# Fitting an antibody to an HMA domain

How does an antibody grip a surface where greasy side chains, negative charges and exposed backbone lie side by side? Burying hydrocarbon is generally favorable, but a polar group that loses its water needs a new partner. This is the problem posed by a patch of helices and loops on a bacterial HMA domain-containing protein.

Target sequence: MKRVIEVEGMCCERCAERAEKKLRLLDGVSGAKANFKKGVIFVETELPDEALSACVTEAGFTVKCIRERRGLFG

Starting antibody Fv: VH: EVKLLESGGGLVKPGGSLKLSCTASGITYGGLLESWVRQIPEKRLEWVASIDFKSKIYYPDSVAGRFTISRDNVRNILYLQMSSLRSEDTALYYCARTSLTTYWGQGTLVTVSS VL: DIVMTQAAFSNPVTLGTSASISCRSTKSYLNSNGLISLYWYLQKPGQSPQLLIYQVSNLNSGVPNRFSSSGSGTDFTLRISRVEAEDVGVYYCAQRYEGRYTFGGGTKLEIK

A model of the two together, with the target as the first chain:
Amino acid sequence: MKRVIEVEGMCCERCAERAEKKLRLLDGVSGAKANFKKGVIFVETELPDEALSACVTEAGFTVKCIRERRGLFG
Amino acid sequence: EVKLLESGGGLVKPGGSLKLSCTASGITYGGLLESWVRQIPEKRLEWVASIDFKSKIYYPDSVAGRFTISRDNVRNILYLQMSSLRSEDTALYYCARTSLTTYWGQGTLVTVSS
Amino acid sequence: DIVMTQAAFSNPVTLGTSASISCRSTKSYLNSNGLISLYWYLQKPGQSPQLLIYQVSNLNSGVPNRFSSSGSGTDFTLRISRVEAEDVGVYYCAQRYEGRYTFGGGTKLEIK
């Protein structure tokens, strides 16, 4: 399942790399790509939003929302 | 901050039953796995039950058939129903939640004694 | 069926020197990202376990960087540079695979 995590505080490429690294350490995450200019992280996983939110928060960022990305909408 | 708080421990006779609860709160908490882990004071930690985010349930042989893990996702409460209790079940019972990292509660004491 | 093995006591160390604590598993399972879910916990007297290291070598937030961990396969080592009095306690390794945990027996850090 593809999801989009909208975040605040991810202000540079180092921030994006930190977010990606933390998410890819989770068991069950098959892909993570952060775009700091848009303030979003794309993830592919079956994990619950709560686990993703906790991981992003531990990386130092604020989660605004998490939504599903499907087909042409992503 | 994540806070886990166990309750429901107490003194019970062998063969008896007891239900433990664990409440969770916090601004950074999320769970891949919710677990119960017990410890006799100054002894090793022993895992006794888990339920994952897909509601798959896991037990070691030592408690299989006697303990039942369950949860209420609306109230954010994890439970452990213990039955056919034995003296070797006497321990401090922790709840734990695992995502990337692990959060632990403070423990609730279960004493199984005649 | 995994067994995690630790010595019950570390070699005694002088404050300010280094300590190593070893952990061995009979088998290691890889999770989906090719890593072992191997944890190190410290339990100080009268407290709950606290997480130091997750997935072999990652330092938990708030843990001093004088703690480090390494290992692969079935052998894992926690290292503490410049041991402080607050480091006294029992160190547990644990492996998680799927929903199951197996804990080592714990290693008590001894100060000379």

All structures and binding effects here are computed, not measured. Antibody residues are labelled heavy or light and numbered sequentially along each chain. Each step changes the best design so far, called the reference, and is compared with it.

## Step 1: heavy F53Y

Heavy F53, in CDR-H2, rests against target L47 and P48. Does tyrosine here push affinity up or down?

Result: Up, by prediction, and heavy F53Y enters the reference. The ring touches the same residues, so the contacts do not explain the gain.

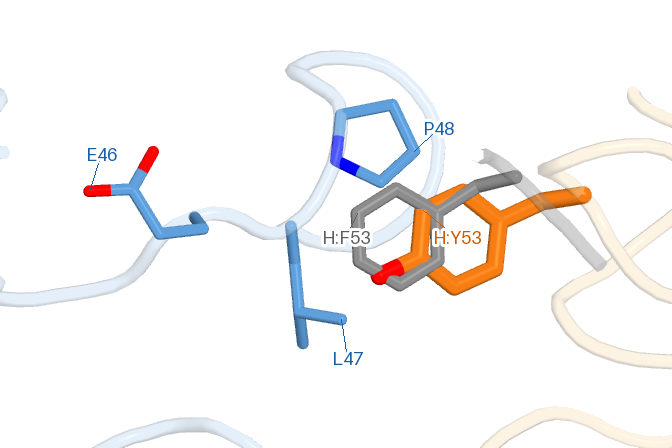
Heavy F53Y, with the old side chain gray, the new one orange, and target E46, L47 and P48 blue. Here and below, any dashes link polar atoms that lie close in one sampled model; the text counts only contacts that most of the models share.

## Step 2: heavy Y29W, heavy S99Y, light S32I

Heavy Y29 touches target E50 and A51, heavy S99 hydrogen-bonds to target E58, and light S32 bonds to target D27 and the G28 backbone. Your verdict on these replacements: tighter, looser or the same?

Result: Much looser, as modelled, with no reliable pose. Isoleucine lacks serine's hydrogen-bonding hydroxyl, which may matter, but no change is isolated.

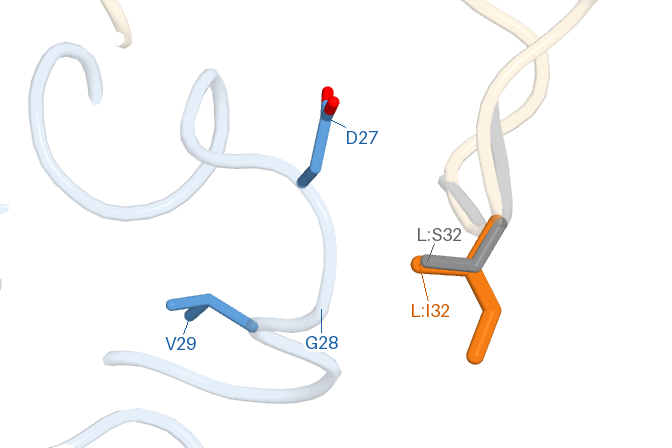
Light S32I beside target D27, G28 and V29.

## Step 3: light L35F

Light L35, in CDR-L1, lies against target L25. Does binding get better or worse with phenylalanine?

Result: Worse, the prediction says. The ring still meets target L25, so perhaps its flat shape fits less well than branched leucine.

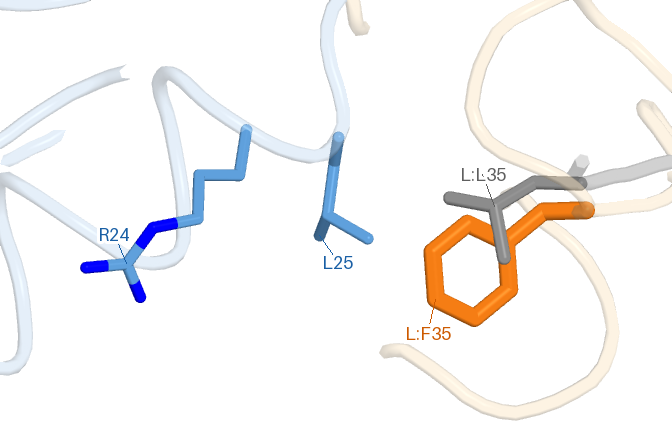
Light L35F near target R24 and L25.

## Step 4: heavy T102E

Heavy T102, in CDR-H3, has no lasting contact with the target. Which way does glutamate move affinity?

Result: Down, as computed, and the binding pose becomes uncertain. An extra negative charge facing an acidic site could be unfavorable, though no contact shows this.

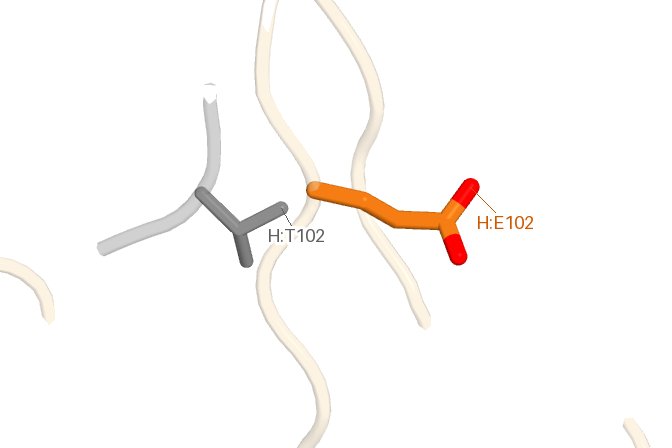
Heavy T102E, with no target residue near enough to draw.

## Step 5: light N31D

Light N31, in CDR-L1, sits against target D27. Is binding tighter, looser or the same with aspartate?

Result: Looser, by prediction. The contact persists, but it now brings two negative charges together, and they probably repel.

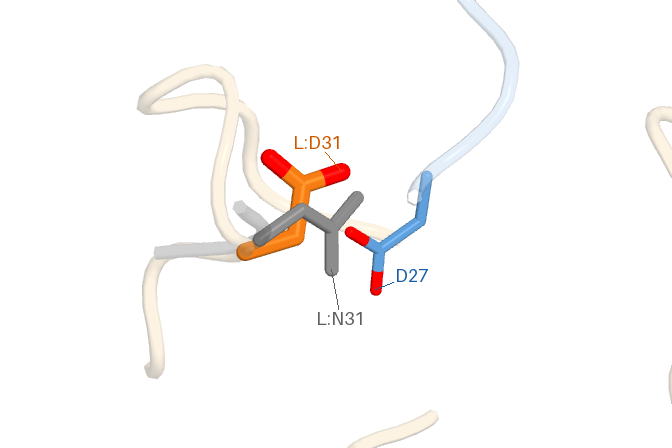
Light N31D beside target D27.

## Step 6: heavy T101H, light S32Y, light L35Q

Heavy T101 hydrogen-bonds to target E58, light S32 bonds to target D27 and G28, and light L35 touches target L25. Better or worse with all three changed?

Result: Far worse in the model, which cannot place the antibody confidently. Light 32 again trades serine for something bulkier, a possible cause, but either companion could be responsible.

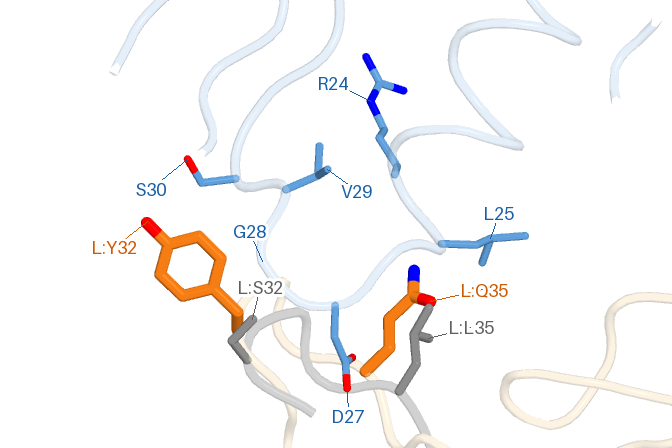
Light S32Y and L35Q with target R24, L25 and D27 through S30.

## Step 7: light N31H

Return to light N31, the neighbor of target D27. Does histidine send affinity up or down?

Result: Sharply down, as predicted, and no dependable pose emerges. Histidine is not acidic, so shape probably matters here as well as charge.

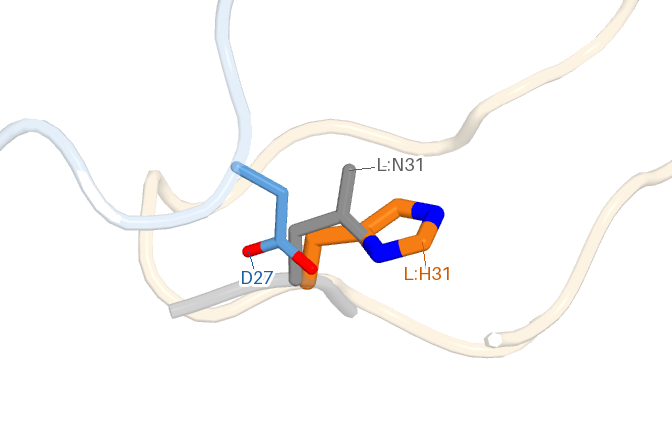
Light N31H next to target D27.

## Step 8: heavy Y53F, heavy Y103L, light N58R

Heavy Y53 covers target L47 and P48, while heavy Y103 grazes target E58 and light N58 grazes target L25. What is your verdict on this combination?

Result: Looser, as computed. Heavy F53 adds target E46 to its contacts, light R58 leans on target L25, and heavy L103 has no steady partner. Elsewhere, light S32 loses its bonds to target D27 while light N33 gains one. Undoing step 1 plausibly contributes to the loss.

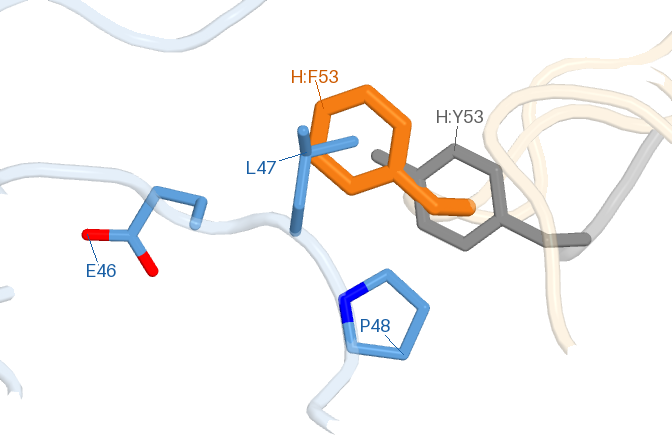
Heavy Y53F with target E46, L47 and P48.

## Step 9: heavy Y53R

The reference still has heavy Y53 against target L47 and P48. Can you tell whether arginine makes binding better or worse?

Result: Much worse, by prediction, with no trustworthy pose. Although target E46 is nearby, the nonpolar leucine and proline probably suit a ring better than a flexible, charged chain.

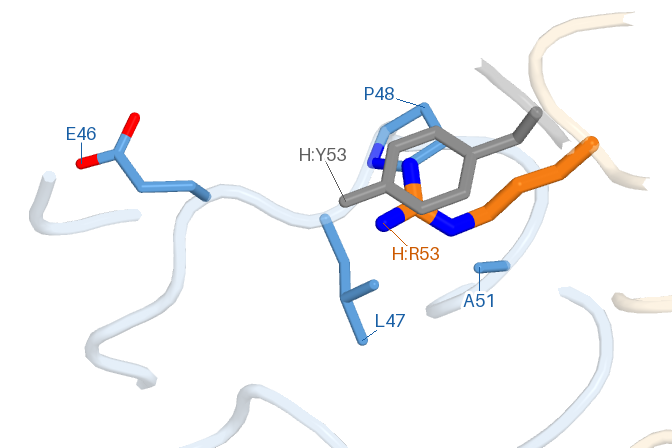
Heavy Y53R near target E46, L47, P48 and A51.

## Step 10: heavy Y53F, heavy S99F, heavy T102E

Heavy Y53 touches target L47 and P48. In CDR-H3, heavy S99 hydrogen-bonds to target E58, and heavy T102 has no stable contact. Do these changes push affinity up or down?

Result: Far up, as modelled, and all three enter the reference. Heavy F99 lies across target E50, A51 and A54, and heavy F53 also reaches target E46. Heavy L100 shifts from target K22 and L25 to A54 and C55, heavy T101 loses its bond to target E58, and heavy E102 still finds no partner.

Small alanines leave room for a ring to settle against a helix, so heavy S99F is an appealing explanation, especially as the other changes fared poorly earlier. It is not tested alone, however, and the credit belongs to the combination.

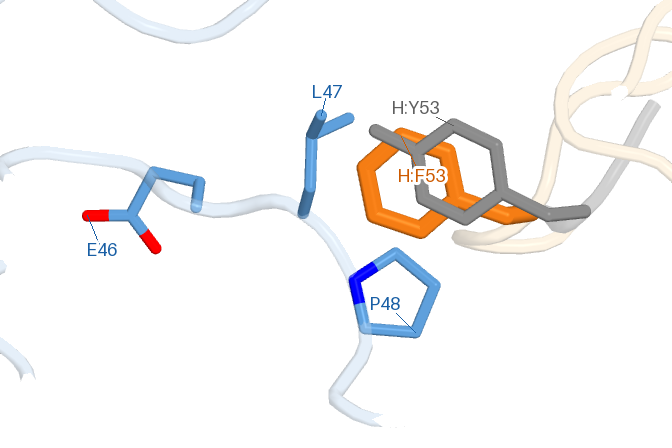
Heavy Y53F alongside target E46, L47 and P48.

## Step 11: heavy F53W, heavy L100W, light N58F

Heavy F53 contacts target E46 through P48, heavy L100 contacts target A54, C55 and E58, and light N58 brushes target L25. Tighter, looser or the same with larger aromatics?

Result: Much looser, the model predicts. Both tryptophans keep the old contacts, heavy W100 adds target K22, and light F58 settles on target L25. Yet heavy L32 loses target P48 and A51, and heavy F99 loses target E50. The added bulk may displace its neighbors.

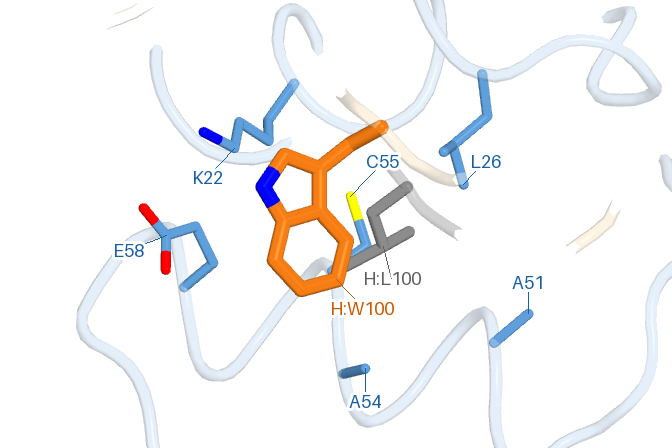
Heavy L100W among target K22, L26, A51, A54, C55 and E58.

## Step 12: light N31R

Light N31 still rests against acidic target D27. Does binding get better or worse with arginine?

Result: Far worse, as computed. Arginine forms a salt bridge with target D27 and bonds to the target L26 backbone. However, light S32 and N33 lose their bonds to the backbone of target G28 and L25, respectively. With aspartate and histidine also losing, compact, neutral asparagine seems to fit this loop best.

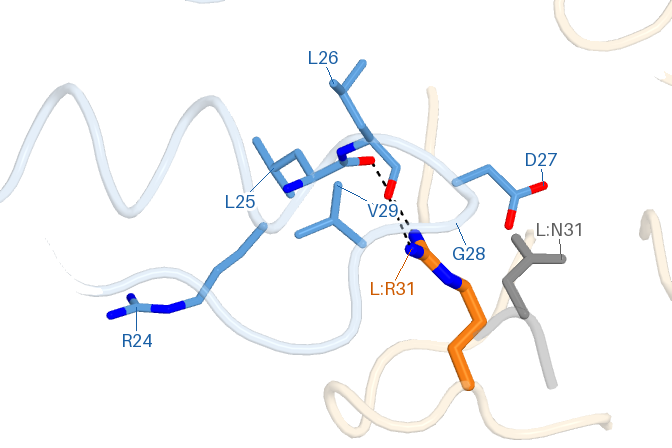
Light N31R with target R24 through V29.

## Step 13: heavy Y29W, light N33V, light Q55Y

Heavy Y29 touches target E50. Light N33 hydrogen-bonds to the backbone of target R24, L25 and L26, and light Q55 to that of target L25. Up or down for affinity?

Result: Steeply down, by prediction, leaving the pose unresolved. Removing amides that pair with exposed backbone is a likely cost, though the changes cannot be separated.

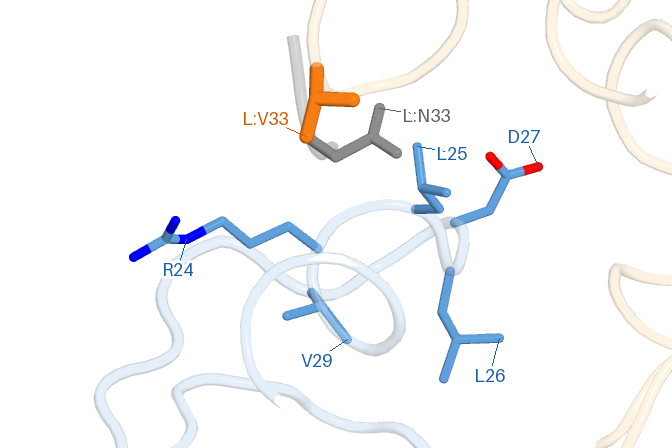
Light N33V near target R24 through D27 and V29.

## Step 14: heavy F99Y

Heavy F99 covers target E50, A51 and A54. Your verdict on adding a hydroxyl: tighter, looser or the same?

Result: Looser, as modelled. Tyrosine bonds to the backbone of target E50 and A51 but keeps its packing only with A51, and heavy Y29 loses target E50. The new bonds apparently do not repay the lost packing.

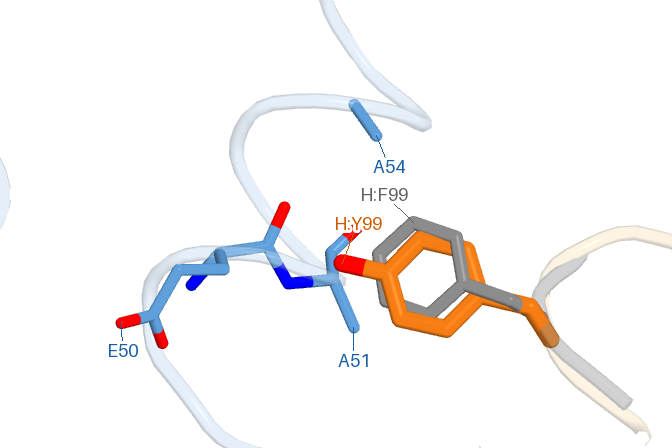
Heavy F99Y beside target E50, A51 and A54.

## Step 15: heavy L100H

Heavy L100 nestles against target A54, C55 and E58. Is histidine better or worse for binding?

Result: Much worse, the prediction says. Histidine hydrogen-bonds to target E58 but leaves C55, and heavy F99 loses target E50 and A51. As with tryptophan, a ring here may disturb the neighboring phenylalanine.

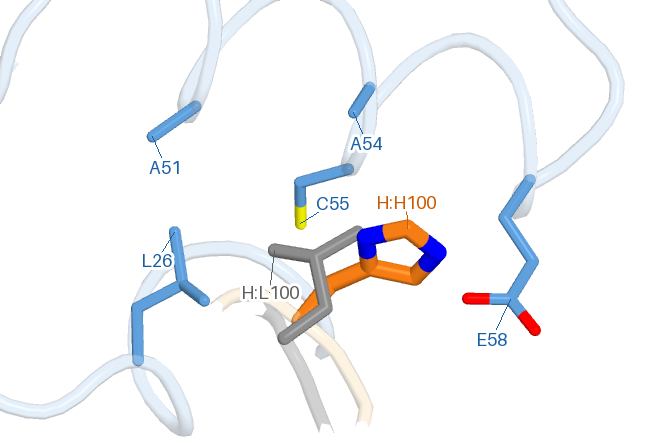
Heavy L100H with target L26, A51, A54, C55 and E58.

## Step 16: heavy F53M, light S32T, light Y54K

Heavy F53 touches target E46 through P48, light S32 bonds to the target G28 backbone, and light Y54, in the framework, skims target L25. Which way does affinity move?

Result: Far down, as computed. Light T32 keeps serine's contacts, but heavy M53 loses target E46 and light K54 has no steady partner. Heavy L32 loses target L47 and P48, and heavy Y29 loses target E50. Weaker heavy-chain packing may explain the drop, without singling out one change.

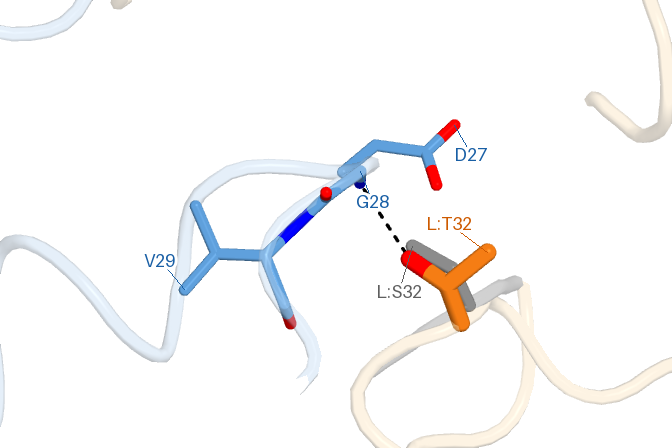
Light S32T near target D27, G28 and V29.

## What this target wants

The best design comes from step 10 and is predicted to bind far better than the start, with moderate confidence in its interface. Because heavy 53 returns to phenylalanine, its only net changes are heavy S99F and T102E.

Final design: VH: EVKLLESGGGLVKPGGSLKLSCTASGITYGGLLESWVRQIPEKRLEWVASIDFKSKIYYPDSVAGRFTISRDNVRNILYLQMSSLRSEDTALYYCARTFLTEYWGQGTLVTVSS VL: DIVMTQAAFSNPVTLGTSASISCRSTKSYLNSNGLISLYWYLQKPGQSPQLLIYQVSNLNSGVPNRFSSSGSGTDFTLRISRVEAEDVGVYYCAQRYEGRYTFGGGTKLEIK

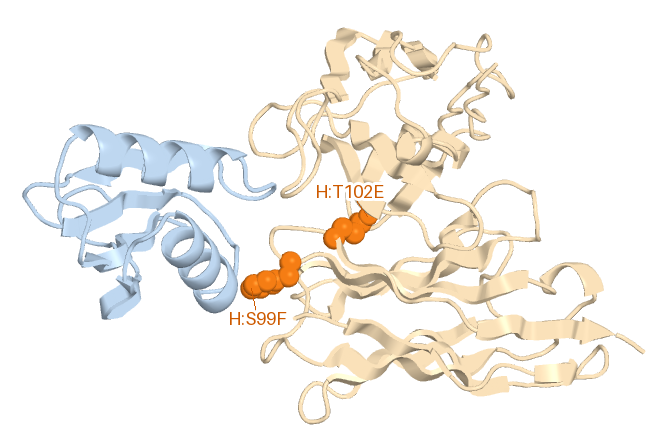
The final complex, with the target pale blue, the antibody pale orange, and heavy S99F and T102E as orange spheres.

The predictions favor a heavy chain that supplies fitted, largely nonpolar packing: phenylalanine at heavy 99 over target E50, A51 and A54, leucine at heavy 100 against target A54 and C55, and heavy L32 with phenylalanine or tyrosine at heavy 53 over target L47 and P48. Heavy E102 is carried along without evidence that it helps by itself.

On the light chain, they favor neutral polar side chains. Light N31 sits beside target D27, while light S32, N33 and Q55 hydrogen-bond to the target backbone between R24 and G28.

They disfavor charge or bulk at light 31, arginine at heavy 53, and rings at heavy 100 or light 35. In these models, a new salt bridge or hydrogen bond is a poor trade when it costs the neighboring residues their contacts.